The target is a DUF2267 domain-containing protein from a Candidatus Parcubacteria bacterium: MPKTTLDTFDASIQKTNIMLKAVEDRFGWHDRNKAYLALRAVLTTLRDRLTPEHALGLGAQLPMIVRGFYYEGWRPQQTPLKMNKDEFVGEVERQINPMTYDMETEEMIKGVVAIVQDYTDPNEMRKIKKTLPEGIQNMLVPA

The starting design is a 77-residue minibinder: SDQVDENFVDLAEGALKMAVLHLIENEGVPPSALTLENPAFRAFIREVVRKLAKLEFDDPDEELVDRLFERLIRRLQ

The binder's first two helices meet a mostly helical site on the target. It includes nonpolar Phe9, Ile13, Met64 and Ile65, polar Thr4, Thr5 and Asn33, and charged Asp10, Arg32, Arg40 and Glu72. All structures and outcomes here are inferred from computer modelling, not measured. Each variant is built on the running best, initially the starting design, and compared with it.

## Variant 1

The binder's Glu27 touches target Pro2 and Thr4 and hydrogen-bonds to Thr5, including its backbone. Is Glu27 to Gln cause for worry?

Prediction: Yes, binding is expected to worsen. Gln27 still touches Pro2 and Thr4 but loses the Thr5 hydrogen bonds, and binder His22 loses its bond to target Thr8. A charged carboxylate probably accepts these bonds better than a neutral amide.

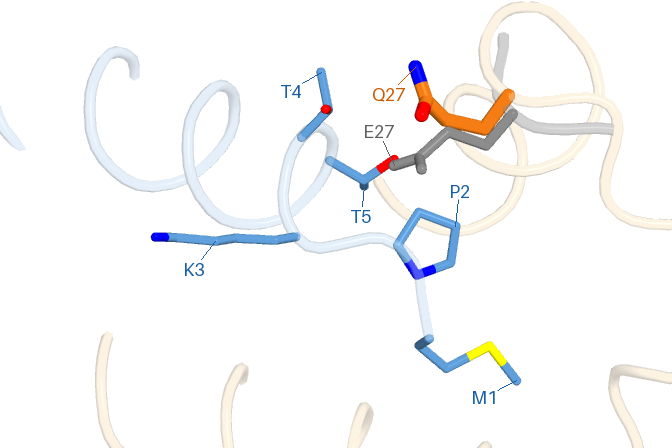
Glu27 to Gln near target Pro2, Thr4 and Thr5, with the old side chain gray, the new one orange and target residues blue. Only one of the repeated predictions is pictured each time, with dashes for its possible hydrogen bonds; the text follows the consensus of the predictions, so the two can differ.

## Variant 2

Binder Lys51 lies against target Phe9, Asp10 and Ile13, forming a salt bridge with Asp10. What is the expected effect of Lys51 to Val?

Prediction: Binding should diminish greatly, and the model cannot place the binder reliably. Valine probably lacks both the reach to cover this surface and the charge to pair with Asp10.

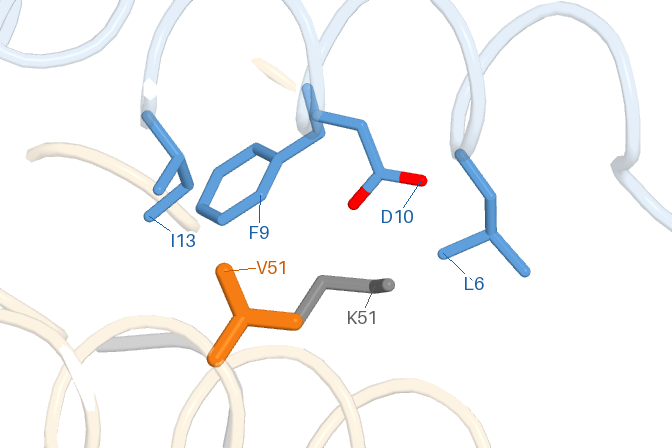
Lys51 to Val, overlaid on the earlier pose beside target Phe9, Asp10 and Ile13.

## Variant 3

Binder Ala15 nestles against target Phe9 and Ile65. Does Ala15 to Tyr qualify as an improvement?

Prediction: It does not; modelled binding falls steeply, with no dependable complex. A space that suits a methyl group likely has no room for an aromatic ring.

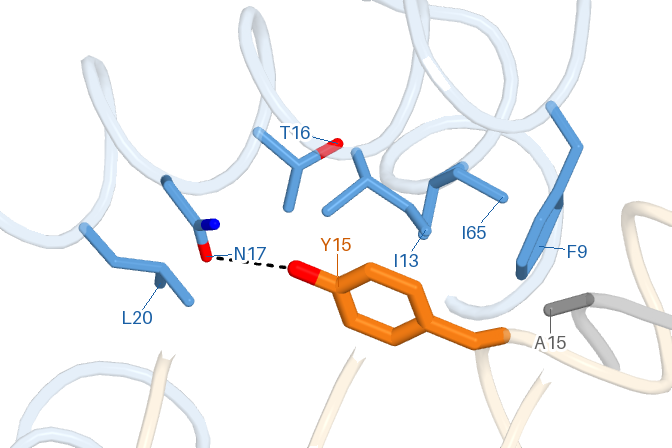
Ala15 to Tyr near target Phe9, Ile13 and Ile65.

## Variant 4

Binder Leu11 touches target Tyr36 and Phe69, Ala40 has no steady partner, and Phe44 covers target Pro2, Thr5 and Leu6. Might Leu11 to Val, Ala40 to Glu and Phe44 to Trp harm binding?

Prediction: Yes, binding is predicted to worsen badly, and the arrangement becomes uncertain. Valine may fall short or tryptophan may crowd the target, but their effects cannot be separated.

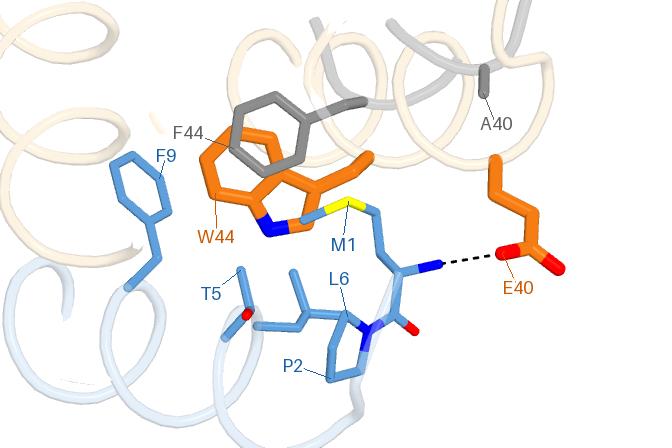
Phe44 to Trp and Ala40 to Glu, with target Pro2, Thr5 and Leu6.

## Variant 5

Binder Lys17 forms a salt bridge with target Glu72, while Phe44 covers Pro2, Thr5 and Leu6. What should Lys17 to Gln with Phe44 to Asp do?

Prediction: Expect far weaker binding, with no trustworthy placement. The pair removes a salt bridge and puts a charge against a largely nonpolar patch; either could be responsible.

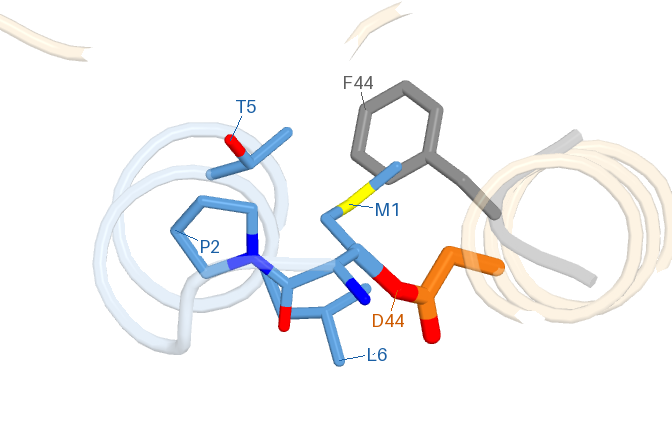
Phe44 to Asp beside target Pro2, Thr5 and Leu6.

## Variant 6

Binder Asp5 makes no steady contact with the target. Does Asp5 to Glu count as a gain?

Prediction: It does; computed binding rises, and this becomes the running best. Glu5 has no steady partner either, but binder Val4 now touches target Asn33, and Leu11 gains a backbone hydrogen bond to target Tyr36. Glutamate favors helices more than aspartate does, so it may steady the start of the binder's first helix.

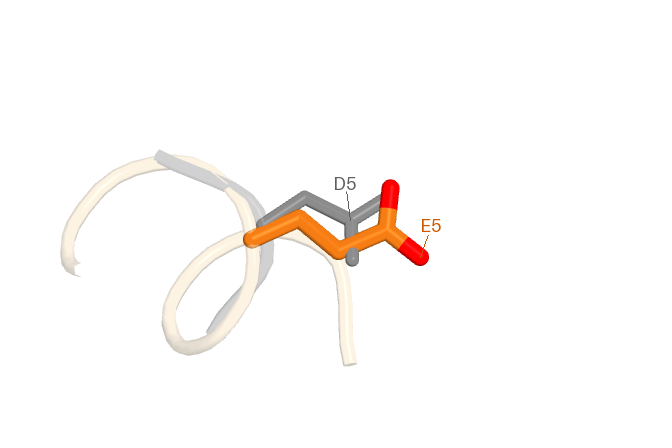
Asp5 to Glu, with no target residue close enough to draw.

## Variant 7

Binder Phe41 has no lasting target contact. Is Phe41 to Tyr a risk?

Prediction: No, it seems to leave modelled binding about the same, and it is not carried forward. Tyr41 also stays clear of the target, which probably explains the indifference, although binder Lys51 picks up contact with target Leu6.

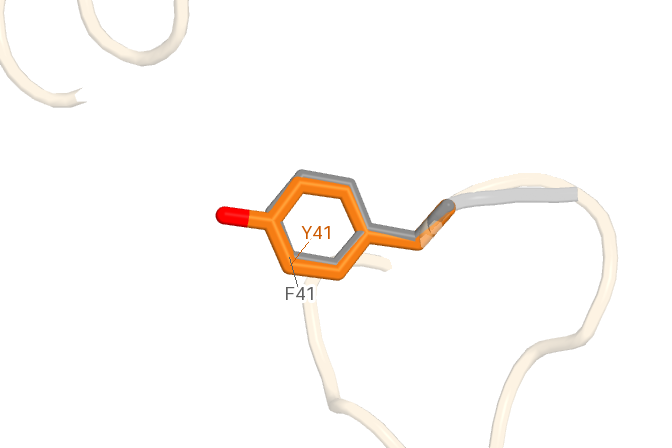
Phe41 to Tyr, with no target residue near enough to show.

## Variant 8

Binder Met18 fits against target Met64, Arg67, Gly68 and Tyr71. How is Met18 to Phe expected to affect binding?

Prediction: Binding should diminish sharply. Phe18 touches the same residues, but binder Ala15, His22 and Leu55 lose contact with target Ile65, Met64 and Ile13, respectively. The rigid ring may prop the surfaces apart where flexible methionine lets them close.

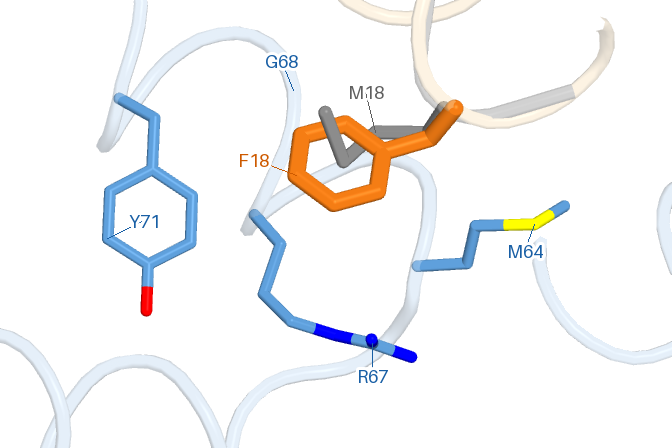
Met18 to Phe among target Met64, Arg67, Gly68 and Tyr71.

## Variant 9

Binder Glu27 hydrogen-bonds to target Thr5, and Glu47 touches Leu6. Binder Leu55 meets target Ile13, Thr16, Asn17 and Leu20, with a backbone hydrogen bond to Arg32. Do Glu27 to Arg, Glu47 to Asp and Leu55 to Ile make an improvement?

Prediction: They do not; predicted binding plunges, leaving no reliable complex. Arginine cannot replace a carboxylate as a hydrogen-bond acceptor, though the shorter Asp47 or differently branched Ile55 may also contribute.

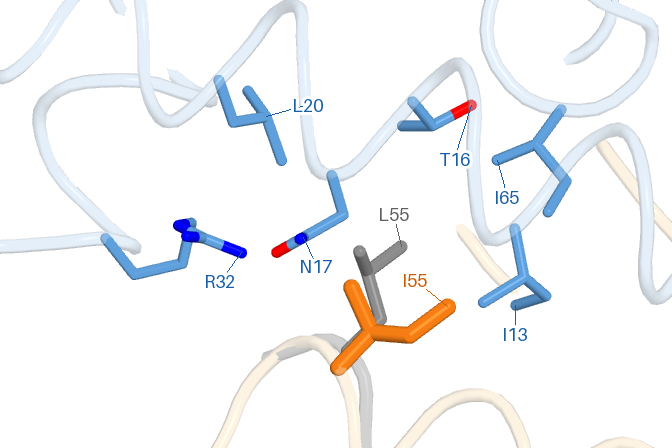
Leu55 to Ile, overlaid on the earlier pose near target Ile13, Thr16, Asn17 and Leu20.

## Variant 10

Binder Leu11 touches target Tyr36 and Phe69, Lys17 pairs with Glu72, and Ala19 touches Phe9. Should Leu11 to Ser, Lys17 to Ile and Ala19 to Leu raise concern?

Prediction: Yes, binding is expected to be much worse, and the binder's position is unresolved. Lost nonpolar contact, a missing salt bridge and crowding at Phe9 are all plausible causes.

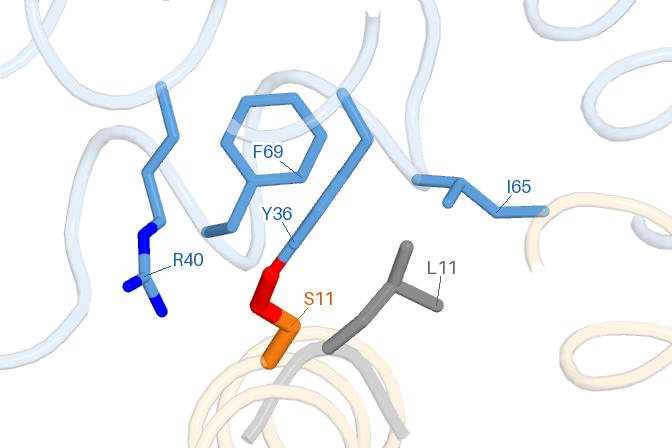
Leu11 to Ser near target Tyr36 and Phe69.

## Variant 11

Binder Leu11, Lys17 and Glu27 engage target Tyr36 and Phe69, Glu72, and Thr5, respectively. What is expected of Leu11 to Glu, Lys17 to Ile and Glu27 to Arg?

Prediction: A large loss of modelled binding, without a credible docked structure. Each substitution discards chemistry that appears matched to its partners, so none can be singled out.

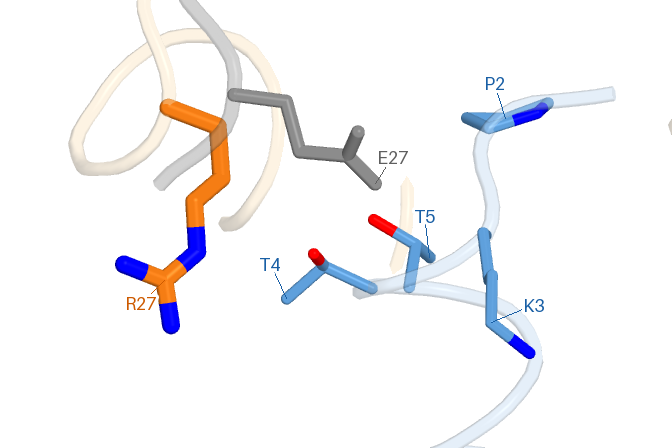
Glu27 to Arg, overlaid on the earlier pose beside target Pro2, Lys3, Thr4 and Thr5.

## Variant 12

Binder Asn7 hydrogen-bonds to target Asn33, while Glu27 touches Pro2 and Thr4 and bonds to Thr5. Does Asn7 to Asp with Glu27 to Asp qualify as a gain?

Prediction: It qualifies; computed binding goes up, and both substitutions join the running best. Asp7 keeps the Asn33 bond, adds close contact there and gains a backbone hydrogen bond to target Tyr36. Asp27 hydrogen-bonds to Thr4 as well as Thr5. Binder Phe44 reaches target Met1, while Leu11 loses Phe69. Short carboxylates may suit both polar sites, but neither substitution earns the credit alone.

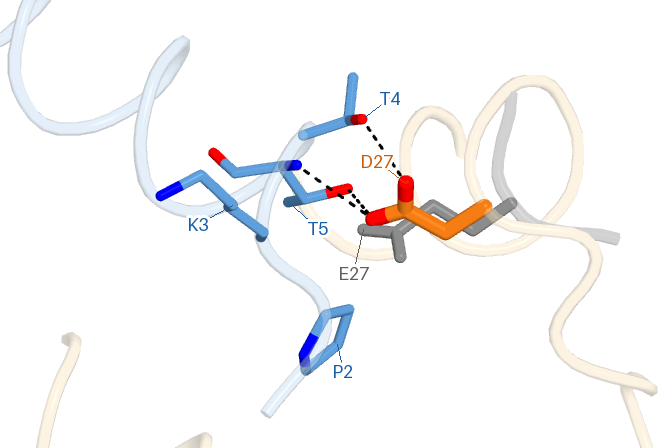
Glu27 to Asp beside target Pro2, Thr4 and Thr5.

## Variant 13

Binder Leu11 rests on target Tyr36, Asp27 bonds to Thr4 and Thr5, and Lys51 pairs with Asp10. Could Leu11 to Tyr, Asp27 to Val and Lys51 to Asn damage binding?

Prediction: Yes, severe weakening is predicted, with no dependable placement. Valine's side chain cannot hydrogen-bond, asparagine cannot form a salt bridge, and tyrosine adds bulk; any could contribute.

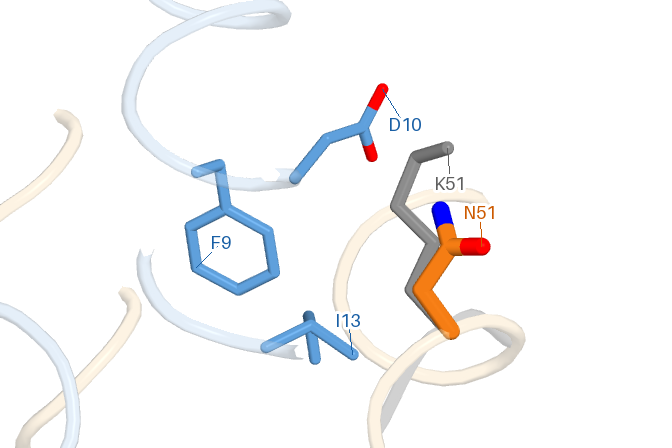
Lys51 to Asn, overlaid on the earlier pose near target Phe9, Asp10 and Ile13.

## Variant 14

Binder Leu23 touches target Pro2 and Thr5, and Val48 touches Phe9. What is the likely effect of Leu23 to Lys with Val48 to Leu?

Prediction: Binding is expected to diminish greatly, and no convincing complex emerges. Lysine may bury a charge, or the longer leucine may crowd Phe9.

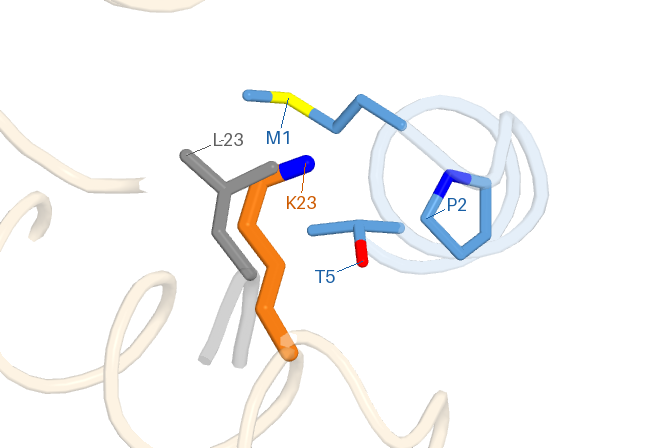
Leu23 to Lys near target Met1, Pro2 and Thr5.

## Variant 15

Binder Glu13 sits near the similarly charged target Glu72, Lys54 has no steady partner, and Glu56 grazes target Arg32, Asn33 and Tyr36. Do Glu13 to Ser, Lys54 to His and Glu56 to Gln bring an improvement?

Prediction: They do; modelled binding rises, and all three enter the running best. Ser13 only brushes Glu72, His54 has no steady contact, and Gln56 settles against Arg32. Relieved charge repulsion and closer packing are plausible reasons, though their shares are unknown.

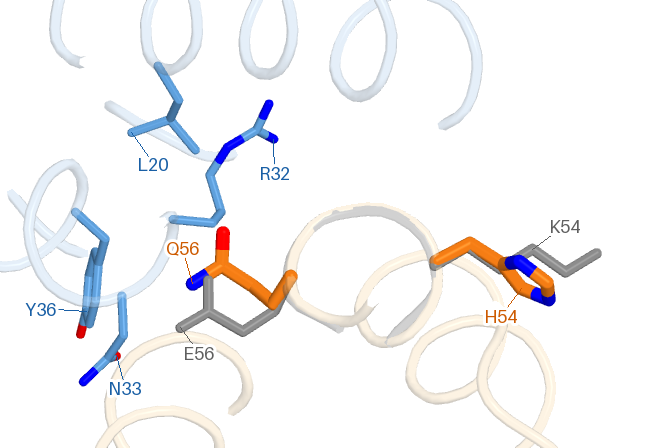
Glu56 to Gln and Lys54 to His, with target Arg32, Asn33 and Tyr36.

## Variant 16

Binder Leu11 meets target Tyr36, Ala15 meets Phe9 and Ile65, and Met18 meets Met64, Arg67, Gly68 and Tyr71. Are Leu11 to Lys, Ala15 to Leu and Met18 to Leu cause for worry?

Prediction: Yes, binding is expected to worsen drastically, and the binder cannot be placed with confidence. Crowding at position 15 would echo the tyrosine result, but the other substitutions may matter too.

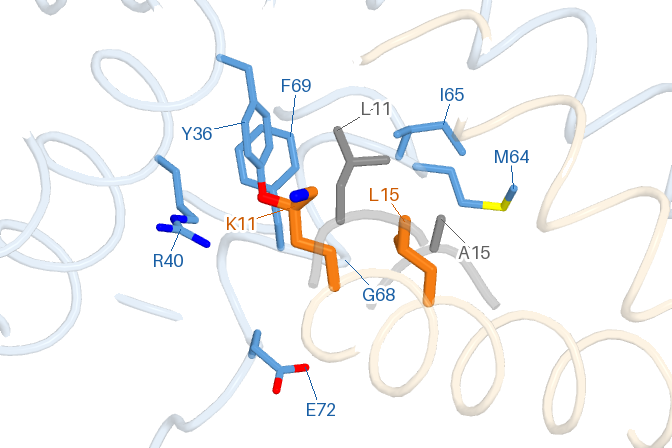
Leu11 to Lys and Ala15 to Leu near target Tyr36, Ile65 and Phe69.

## What this target wants

The overall best is variant 15, with a confidently modelled interface and predicted binding far better than at the start. It carries Asp5 to Glu, Asn7 to Asp, Glu13 to Ser, Glu27 to Asp, Lys54 to His and Glu56 to Gln.

Its sequence is: SDQVEEDFVDLASGALKMAVLHLIENDGVPPSALTLENPAFRAFIREVVRKLAHLQFDDPDEELVDRLFERLIRRLQ

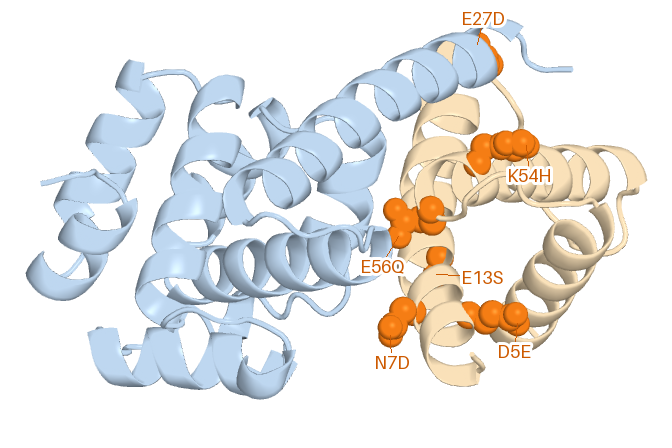
The final complex, with the target pale blue, the binder pale orange and side chains that differ from the start as orange spheres.

The predictions favor preserving the core: small Ala15 against target Phe9 and Ile65, flexible Met18 beside target Met64 and Gly68, and long, positive Lys51 at target Asp10. They also favor a carboxylate at binder position 27 for the target's Thr4 and Thr5. Binder Leu11, Ala19, Leu23, Phe44, Val48 and Leu55 supply nonpolar contact, and Lys17 pairs with target Glu72. These seem worth keeping, although they change only in combinations. Binder Asp10, His22 and Leu52 also contact the target but go untested.

The predicted gains come from the edges: Glu5 on its own, and combinations that place aspartates at positions 7 and 27 or neutral residues at 13 and 56. The modelling argues against aromatic bulk at 15 or 18, a short, uncharged side chain at 51, and giving up the negative charge at 27.